# Side-chain changes in a nanobody against a tRNA-binding domain

The target was the tRNA-binding domain of the phenylalanine–tRNA ligase beta subunit from *Oceanobacillus iheyensis*.

Target sequence: AEKNENIVVGYVETCEKHPDADKLNVTQVSVGEETLQIVCGAPNIAKGQKVAVAKPGAVLPGNMKIKKVKLRGVESNGMICSLQELGLEEKYIPTDIAEGIFVFPEDEDIEVGSKVD

Starting nanobody, numbered sequentially along the chain: AVQLQASGGGFVQPGGSLRLSCAASGFTFSLASMGWFRQAPGKEREFVSAISRNGDSTYYADSVKGRFTISRDNSKNTVYLQMNSLRAEDTATYYCAAGPDSFGPDDTAGAYNHWGQGTQVTVSS

Backbone model:
Amino acid sequence: AEKNENIVVGYVETCEKHPDADKLNVTQVSVGEETLQIVCGAPNIAKGQKVAVAKPGAVLPGNMKIKKVKLRGVESNGMICSLQELGLEEKYIPTDIAEGIFVFPEDEDIEVGSKVD
Amino acid sequence: AVQLQASGGGFVQPGGSLRLSCAASGFTFSLASMGWFRQAPGKEREFVSAISRNGDSTYYADSVKGRFTISRDNSKNTVYLQMNSLRAEDTATYYCAAGPDSFGPDDTAGAYNHWGQGTQVTVSS
């Protein structure tokens, strides 16, 4: 499968509630040699997950460019992706994993910082 | 190419209603958070309302709460703004915008990648 250079495996090192938004969390996500602060509104975000991270500059399906932004006053340097944002059609995603971000299974040997297919 | 075509503006008396529509093409609408912003002459663009990709979360500026309702129809690639109880201060060009869905609406203009041309709403006696 083709790998996307701007979407990489990340590890959620911390996950704390956003100071000014009830449904947002401020995360610190390792992508190998660097750690990115990413604001995430997904209900299933948690410390210790391996996730797919779209770095600033990534272009997601639908020509959606990921930028460094401030979300309710807190800087976000990327986005943690759902399966739909990785390009899977909704109809092929089981309903129990269709909501929220994609989390790599714990038993997969996936290297943090590697590119996501 | 991405297009956001806003329509439904016009002239209306105070207390009246208008429904704005924004038809989208050139991107995956069902994965986008959508927002409405407005700009009156000589003023900065200001946030009006936003809606998450599936419609589960909405947010409104304080100045429009209770009077405006945002909604979307993903089968028609269209976002709407129902504006009731219109006031003279609602006079502005209204712009729709699309950006990545961060699993909730965003009230920051910088979070939106694509912008429509706008539609004029004029509220006057």
């Amino acid at each position: 499968a083709e790998k996307n250079e701007n979407i990489v495996v990340g590890y959620v090192e911390t996950c704390e509630k956003h100071p000014d938004a009830d449904k947002l969390n401020v995360t610190q996500v390792s992508v190998g040699e660097e750690t990115l602060q990413i604001v995430c509104g997904a209900p299933n975000i948690a410390k210790g997950q391996k996730v797919a991270v779209a770095k600033p500059g990534a272009v997601l399906p639908g020509n959606m460019k990921i930028k460094k932004v401030k979300l309710r006053g807190v800087e976000s340097n990327g986005m943690i992706c759902s399966l739909q944002e990785l390009g899977l059609e909704e109809k092929y995603i089981p309903t129990d994993i269709a909501e929220g971000i994609f989390v790599f299974p714990e038993d997969e040997d996936i290297e943090v910082g590697s590119k996501v297919d | 190419a991405v297009q956001l075509q806003a329509s439904g503006g016009g002239f209306v008396q105070p207390g009246g209603s208008l429904r704005l529509s924004c038809a989208a093409s050139g991107f995956t609408f069902s994965l986008a958070s959508m927002g409405w912003f407005r700009q009156a002459p000589g003023k900065e663009r200001e946030f009006v309302s936003a809606i998450s990709r599936n419609g589960d979360s909405t947010y409104y500026a304080d100045s429009v709460k209770g009077r405006f309702t945002i909604s979307r129809d993903n089968s028609k690639n269209t976002v709407y703004l129902q504006m009731n109880s219109l006031r003279a201060e609602d006079t502005a060009t209204y712009y729709c915008a699309a950006g990545p869905d961060s699993f909730g609406p965003d009230d920051t203009a910088g979070a939106y990648n694509h912008w429509g041309q706008g539609t004029q709403v004029t509220v006057s006696s």

All structures and outcomes here were predicted by computation, and none was measured experimentally.

## Pro100Thr

The binder's Pro100, in CDR3, rested against target Met64, Ile66 and Met79. Introducing Pro100Thr lowered predicted affinity, and the change was dropped. The variant could not be placed reliably on the target. Proline probably both suited this nonpolar patch and stiffened the loop.

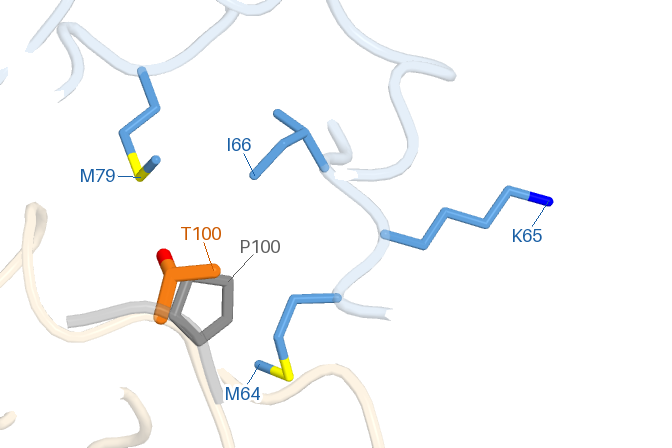
Pro100Thr, with the old side chain gray, the new one orange, and target Met64, Lys65, Ile66 and Met79 blue. The close-ups each come from a single predicted structure, whose polar contacts are dashed; the discussion ignores those that don't recur across predictions.

## Phe27Lys + Ser102Ala + Phe103Gln

In CDR1, Phe27 touched target Gly62 and Met64. In CDR3, Ser102 shared a backbone hydrogen bond with target Gly41, while Phe103 covered target Gly41, Ala42 and Ile101. The three changes appeared to leave modelled affinity lower and were discarded. No dependable binding geometry emerged. Replacing two aromatic rings with polar groups plausibly cost nonpolar packing, although no change was isolated.

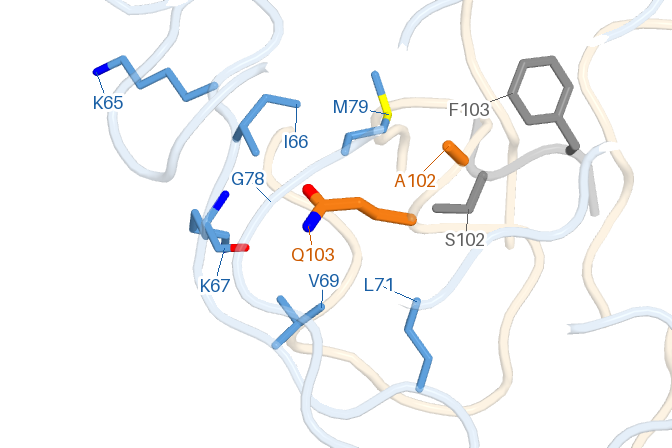
Phe103Gln + Ser102Ala laid onto the parent's pose, near target Ile66, Val69, Leu71 and Met79.

## Ser57Thr

Ser57, in CDR2, only grazed target Lys23. The Ser57Thr change largely spared predicted affinity, and the parent sequence stood. Threonine made the same marginal contact, suggesting that its extra methyl group found little to engage.

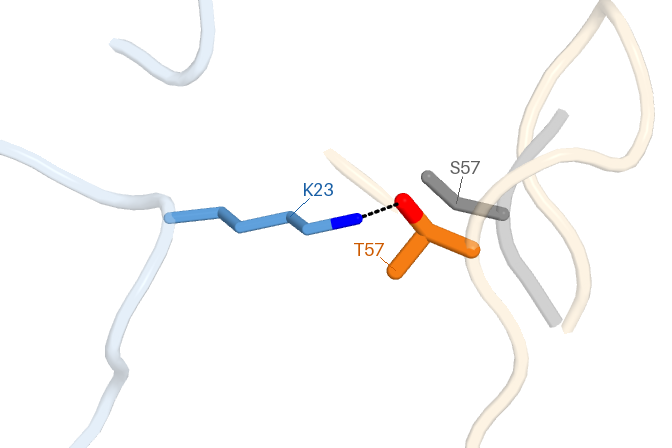
Ser57Thr beside target Lys23.

## Asp107Tyr

Asp107, in CDR3, formed a salt bridge with target Arg72. The computed verdict on Asp107Tyr was neutral, so aspartate stayed. Tyrosine lay against the same arginine, while binder Phe27 lost touch with target Gly62. Ring packing may have roughly compensated for the missing charge pair.

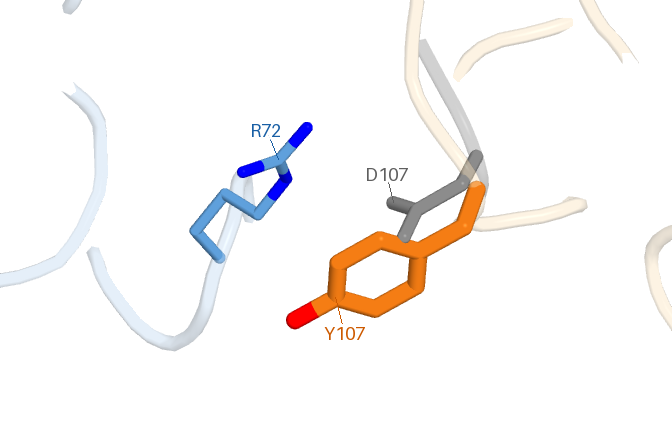
Asp107Tyr beside target Arg72.

## Tyr59Arg

Tyr59, in CDR2, leaned on target Arg72. Introducing Tyr59Arg kept predicted affinity about level, and it was not adopted. Two positive charges now sat close together. Binder Gly26 and Thr28 gained backbone hydrogen bonds to target Asn63 and Gly62, respectively, while binder Phe27 lost its packing and His114 its bond to target Asn63. These gains and losses may have cancelled.

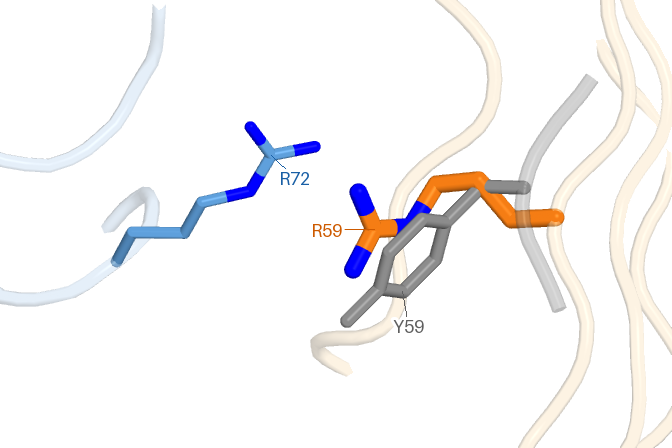
Tyr59Arg beside target Arg72.

## Gly104Ile + Gly110Leu

Within CDR3, Gly104 had no lasting target contact, and the Gly110 backbone hydrogen-bonded to target Lys67. The pair appeared to leave computed affinity higher and entered the parent sequence. Ile104 reached target Lys23, Leu24 and Gly41, while Leu110 kept the backbone bond and met target Val69. Binder Arg53 also gained a salt bridge with target Glu85. Added nonpolar contact probably helped, but neither change could be credited alone.

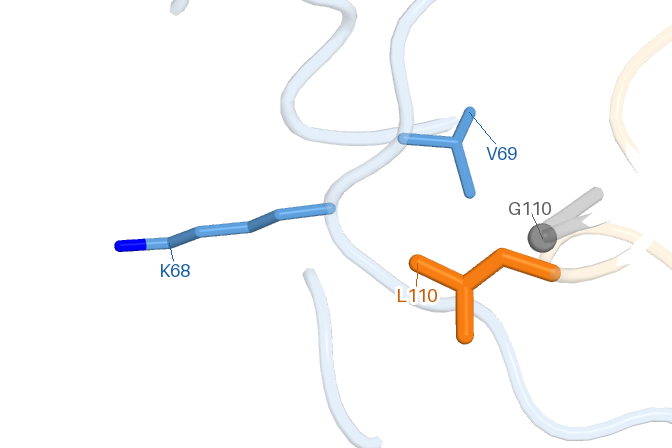
Gly110Leu beside target Lys68 and Val69.

## Asn113Ser

Asn113, in CDR3, touched target Met64 and hydrogen-bonded to the backbone of target Lys65. The Asn113Ser change boosted predicted affinity and was carried forward. Serine made the same contacts, so these did not explain the gain.

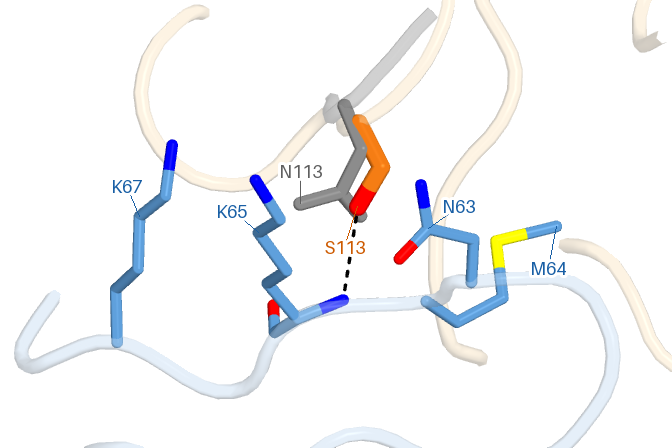
Asn113Ser among target Asn63, Met64, Lys65 and Lys67.

## Asp101Trp + Phe103Thr + Ile104Trp

In CDR3, Asp101 skimmed target Met79 and Glu85, Phe103 covered target Gly41, Ala42, Gly100 and Ile101, and Ile104 met target Leu24. The predicted verdict was a large loss, leaving the parent sequence unchanged.

Trp101 hydrogen-bonded to target Ser82 and Glu85, and Trp104 still met target Leu24. Thr103, however, merely brushed target Leu71, and binder Leu110 lost its hold on target Lys67 and Val69. The new bonds apparently could not offset these losses, of which the phenylalanine's packing may have been an important one.

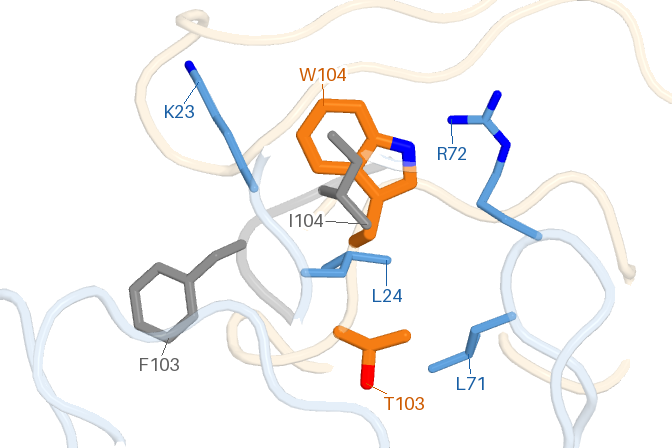
Phe103Thr + Ile104Trp near target Lys23, Leu24, Leu71 and Arg72, with the parent laid onto the new pose.

## Arg53Asn + Ser102Val

Arg53, in CDR2, paired with target Glu85, and binder Ser102 bonded backbone to backbone with target Gly41. Introducing both changes lowered expected affinity, and neither was kept. Asn53 found no stable partner, while Val102 touched target Met79 without the backbone bond. Losing either polar interaction could have been responsible.

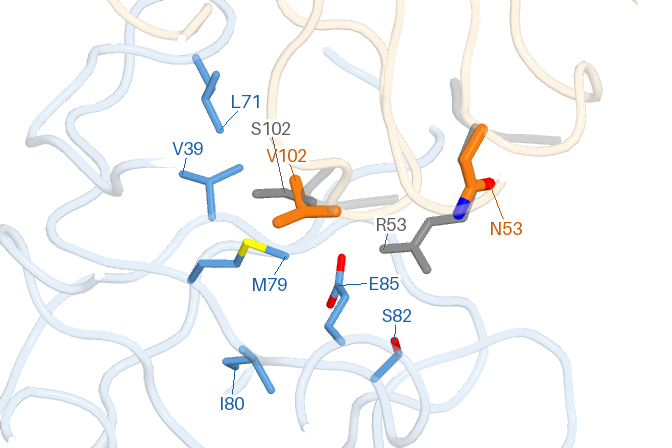
Arg53Asn + Ser102Val near target Val39, Met79, Ser82 and Glu85.

## Asp101Val + Leu110Thr

Binder Asp101 lay at the fringe of target Met79 and Glu85, while Leu110 bonded to target Lys67 and packed against it and Val69. The pair appeared to leave predicted affinity far lower and was rejected. The complex was too uncertain to assign contacts. Aspartate may have supported the loop's shape, though its contribution was not separated from leucine's.

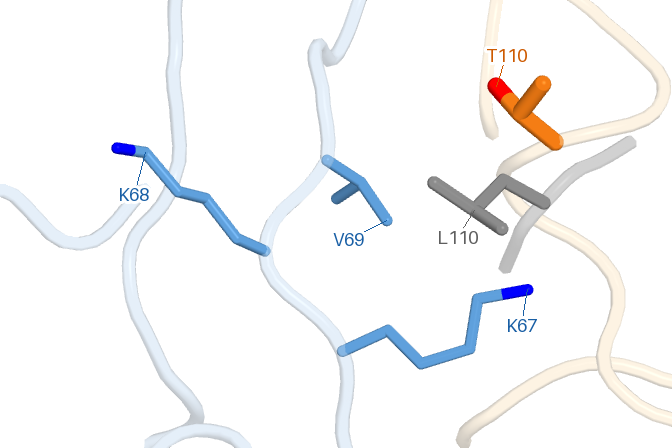
Leu110Thr beside target Lys67, Lys68 and Val69.

## Arg53Pro + Asp101Ile + Tyr112Gln

Binder Arg53 formed the salt bridge to target Glu85. In CDR3, Asp101 lightly touched target Met79 and Glu85, and Tyr112 grazed target Lys67. The combination severely compromised modelled affinity and was set aside. No trustworthy arrangement was obtained. A lost charge pair, proline's backbone restriction or altered CDR3 folding could each have contributed.

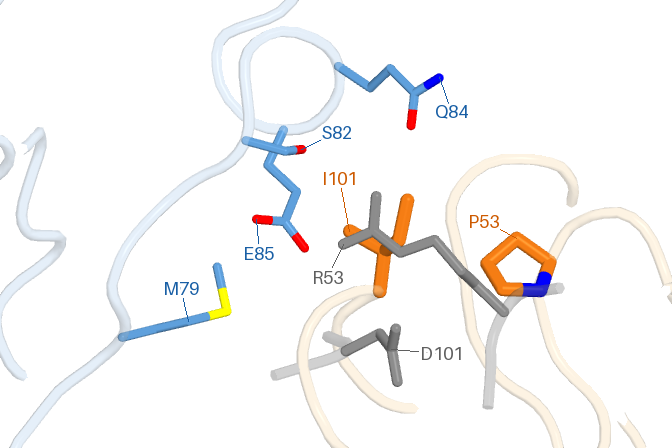
Arg53Pro + Asp101Ile near target Met79, Ser82, Gln84 and Glu85.

## Ser52Asn + Asp106Pro + Leu110Gly

Ser52, in CDR2, had no persistent target contact. In CDR3, Asp106 rested on target Leu71, and Leu110 on target Lys67 and Val69. The computed verdict was a gain, and all three changes joined the parent sequence.

Asn52 remained unengaged, Pro106 brushed target Leu71 and Arg72, and the restored Gly110 kept the backbone bond to target Lys67. Binder Asp107 now packed against target Arg72 and bonded to its backbone, while binder Thr108 lost its bond to target Lys70. Proline may have set the loop favorably, although it was not tested alone. Leucine at 110 was evidently dispensable in this combination.

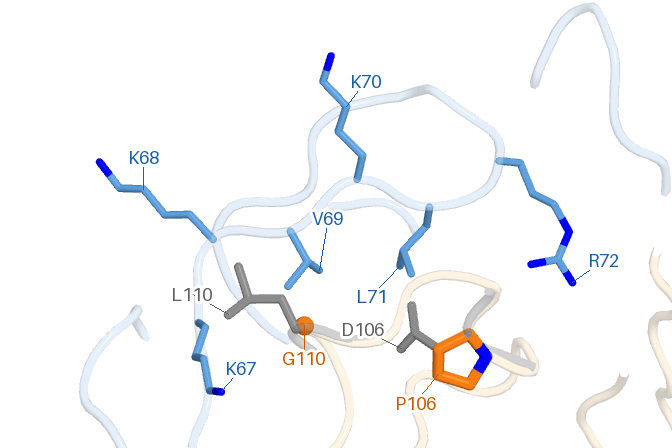
Asp106Pro + Leu110Gly along target Lys67 through Arg72.

## Tyr112Arg

Binder Tyr112 scarcely reached target Lys67. Introducing Tyr112Arg sharply lowered predicted affinity, so tyrosine stayed. Arg112 made a backbone hydrogen bond to that lysine, and CDR1 gained bonds to target Gly62 and Asn63. However, binder Arg53, Tyr59 and Ser102 lost their respective interactions with target Glu85, Arg72 and Gly41. Such scattered effects suggested that position 112 helped organize the binding loops.

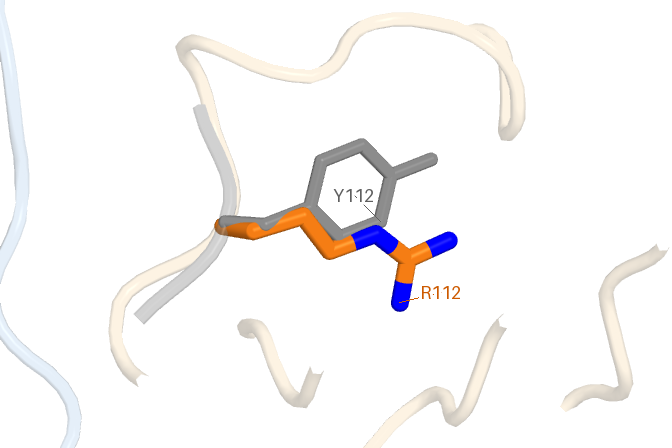
Tyr112Arg, with no target residue near enough to draw.

## Tyr112Phe

This change removed only the hydroxyl from binder Tyr112, with its glancing contact to target Lys67. It appeared to leave computed affinity higher and was retained. Phenylalanine was equally peripheral, and binder Ala111 lost contact with target Val69, so the contacts did not account for the improvement. A less polar ring may have sat better within the nanobody itself.

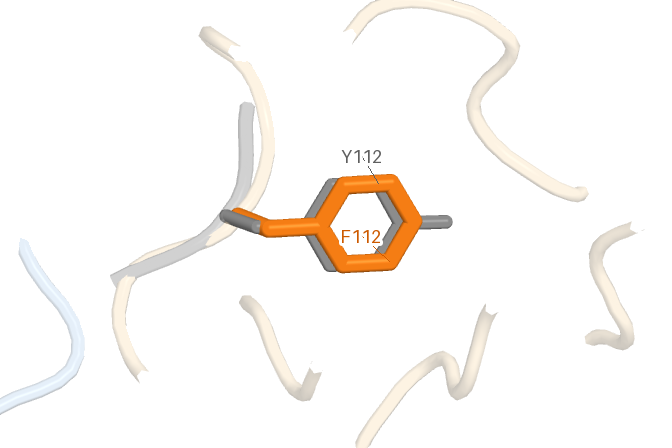
Tyr112Phe, with no target residue near enough to draw.

## Asp101Ile + Ser102Arg + His114Asn

In CDR3, Asp101 skirted target Met79 and Glu85, and Ser102 bonded to target Gly41. Binder His114 bonded to the backbone of target Gly62 and Asn63 and lay against Asn63 and Met64. The three changes greatly compromised predicted affinity and were dropped.

The nanobody shifted on the target. Ile101 had no steady partner, Arg102 hydrogen-bonded to target Ser82 and Gln84, and Asn114 hardly reached target Met64. Binder Arg53 exchanged target Ser82 and Glu85 for Glu90. The new contacts probably substituted poorly for the old bonds to the target's backbone.

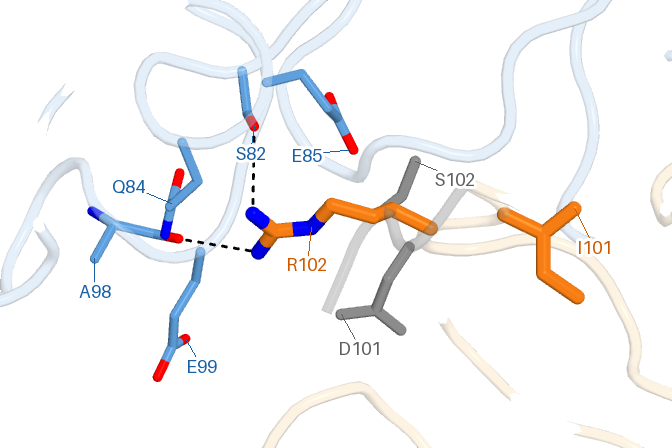
Asp101Ile + Ser102Arg near target Ser82, Gln84 and Glu85, with the parent laid onto the new pose.

## Tyr59Asp

Binder Tyr59 still lay against target Arg72. The predicted verdict on Tyr59Asp was a loss, and tyrosine remained. Aspartate kept that packing and added a salt bridge, while binder Ala111 regained target Val69. The contacts did not explain the result. Since arginine had been tolerated in an earlier parent sequence, size may have mattered more than charge.

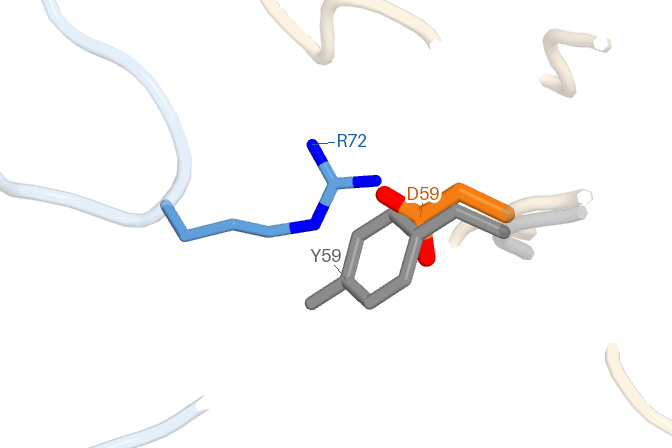
Tyr59Asp beside target Arg72.

## Ser52Asn + Gly104Ile + Asp106Pro + Tyr112Phe + Asn113Ser

The best design carried these five changes and was predicted to bind far better than the starting nanobody, with a confidently modelled interface.

Final sequence: AVQLQASGGGFVQPGGSLRLSCAASGFTFSLASMGWFRQAPGKEREFVSAINRNGDSTYYADSVKGRFTISRDNSKNTVYLQMNSLRAEDTATYYCAAGPDSFIPPDTAGAFSHWGQGTQVTVSS

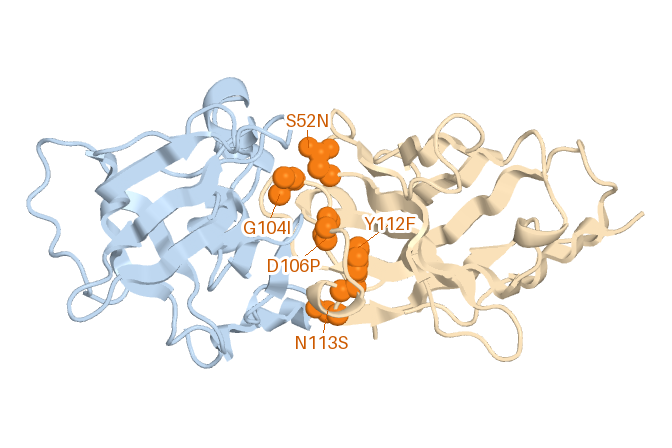
The final complex, with the target pale blue, the binder pale orange and side chains differing from the start as orange spheres.

The predictions favored an interface carried mainly by CDR3. Its nonpolar side chains met two patches: Pro100 lay on target Met64 and Ile66, while aromatic Phe103 and aliphatic Ile104 covered target Gly41, Ala42, Ile101 and Leu24. Ser102, Ser113 and His114 supplied hydrogen bonds to the target's backbone. Around them, binder Phe27 met target Met64, a positive Arg53 paired with target Glu85, and binder Tyr59 and Asp107 engaged target Arg72. Single changes supported proline at binder position 100, a large side chain at 59, phenylalanine at 112 and a small polar serine at 113, while 107 accepted aspartate or tyrosine.

The predictions disfavored arginine at binder position 112 and aspartate at 59, despite the latter's salt bridge. Every variant replacing binder Arg53, Asp101, Ser102 or Phe103 also fared worse, although none of these was changed alone. Overall, they favored preserving the backbone hydrogen bonds and nonpolar packing, and treating CDR3 residues with care even where they hardly met the target.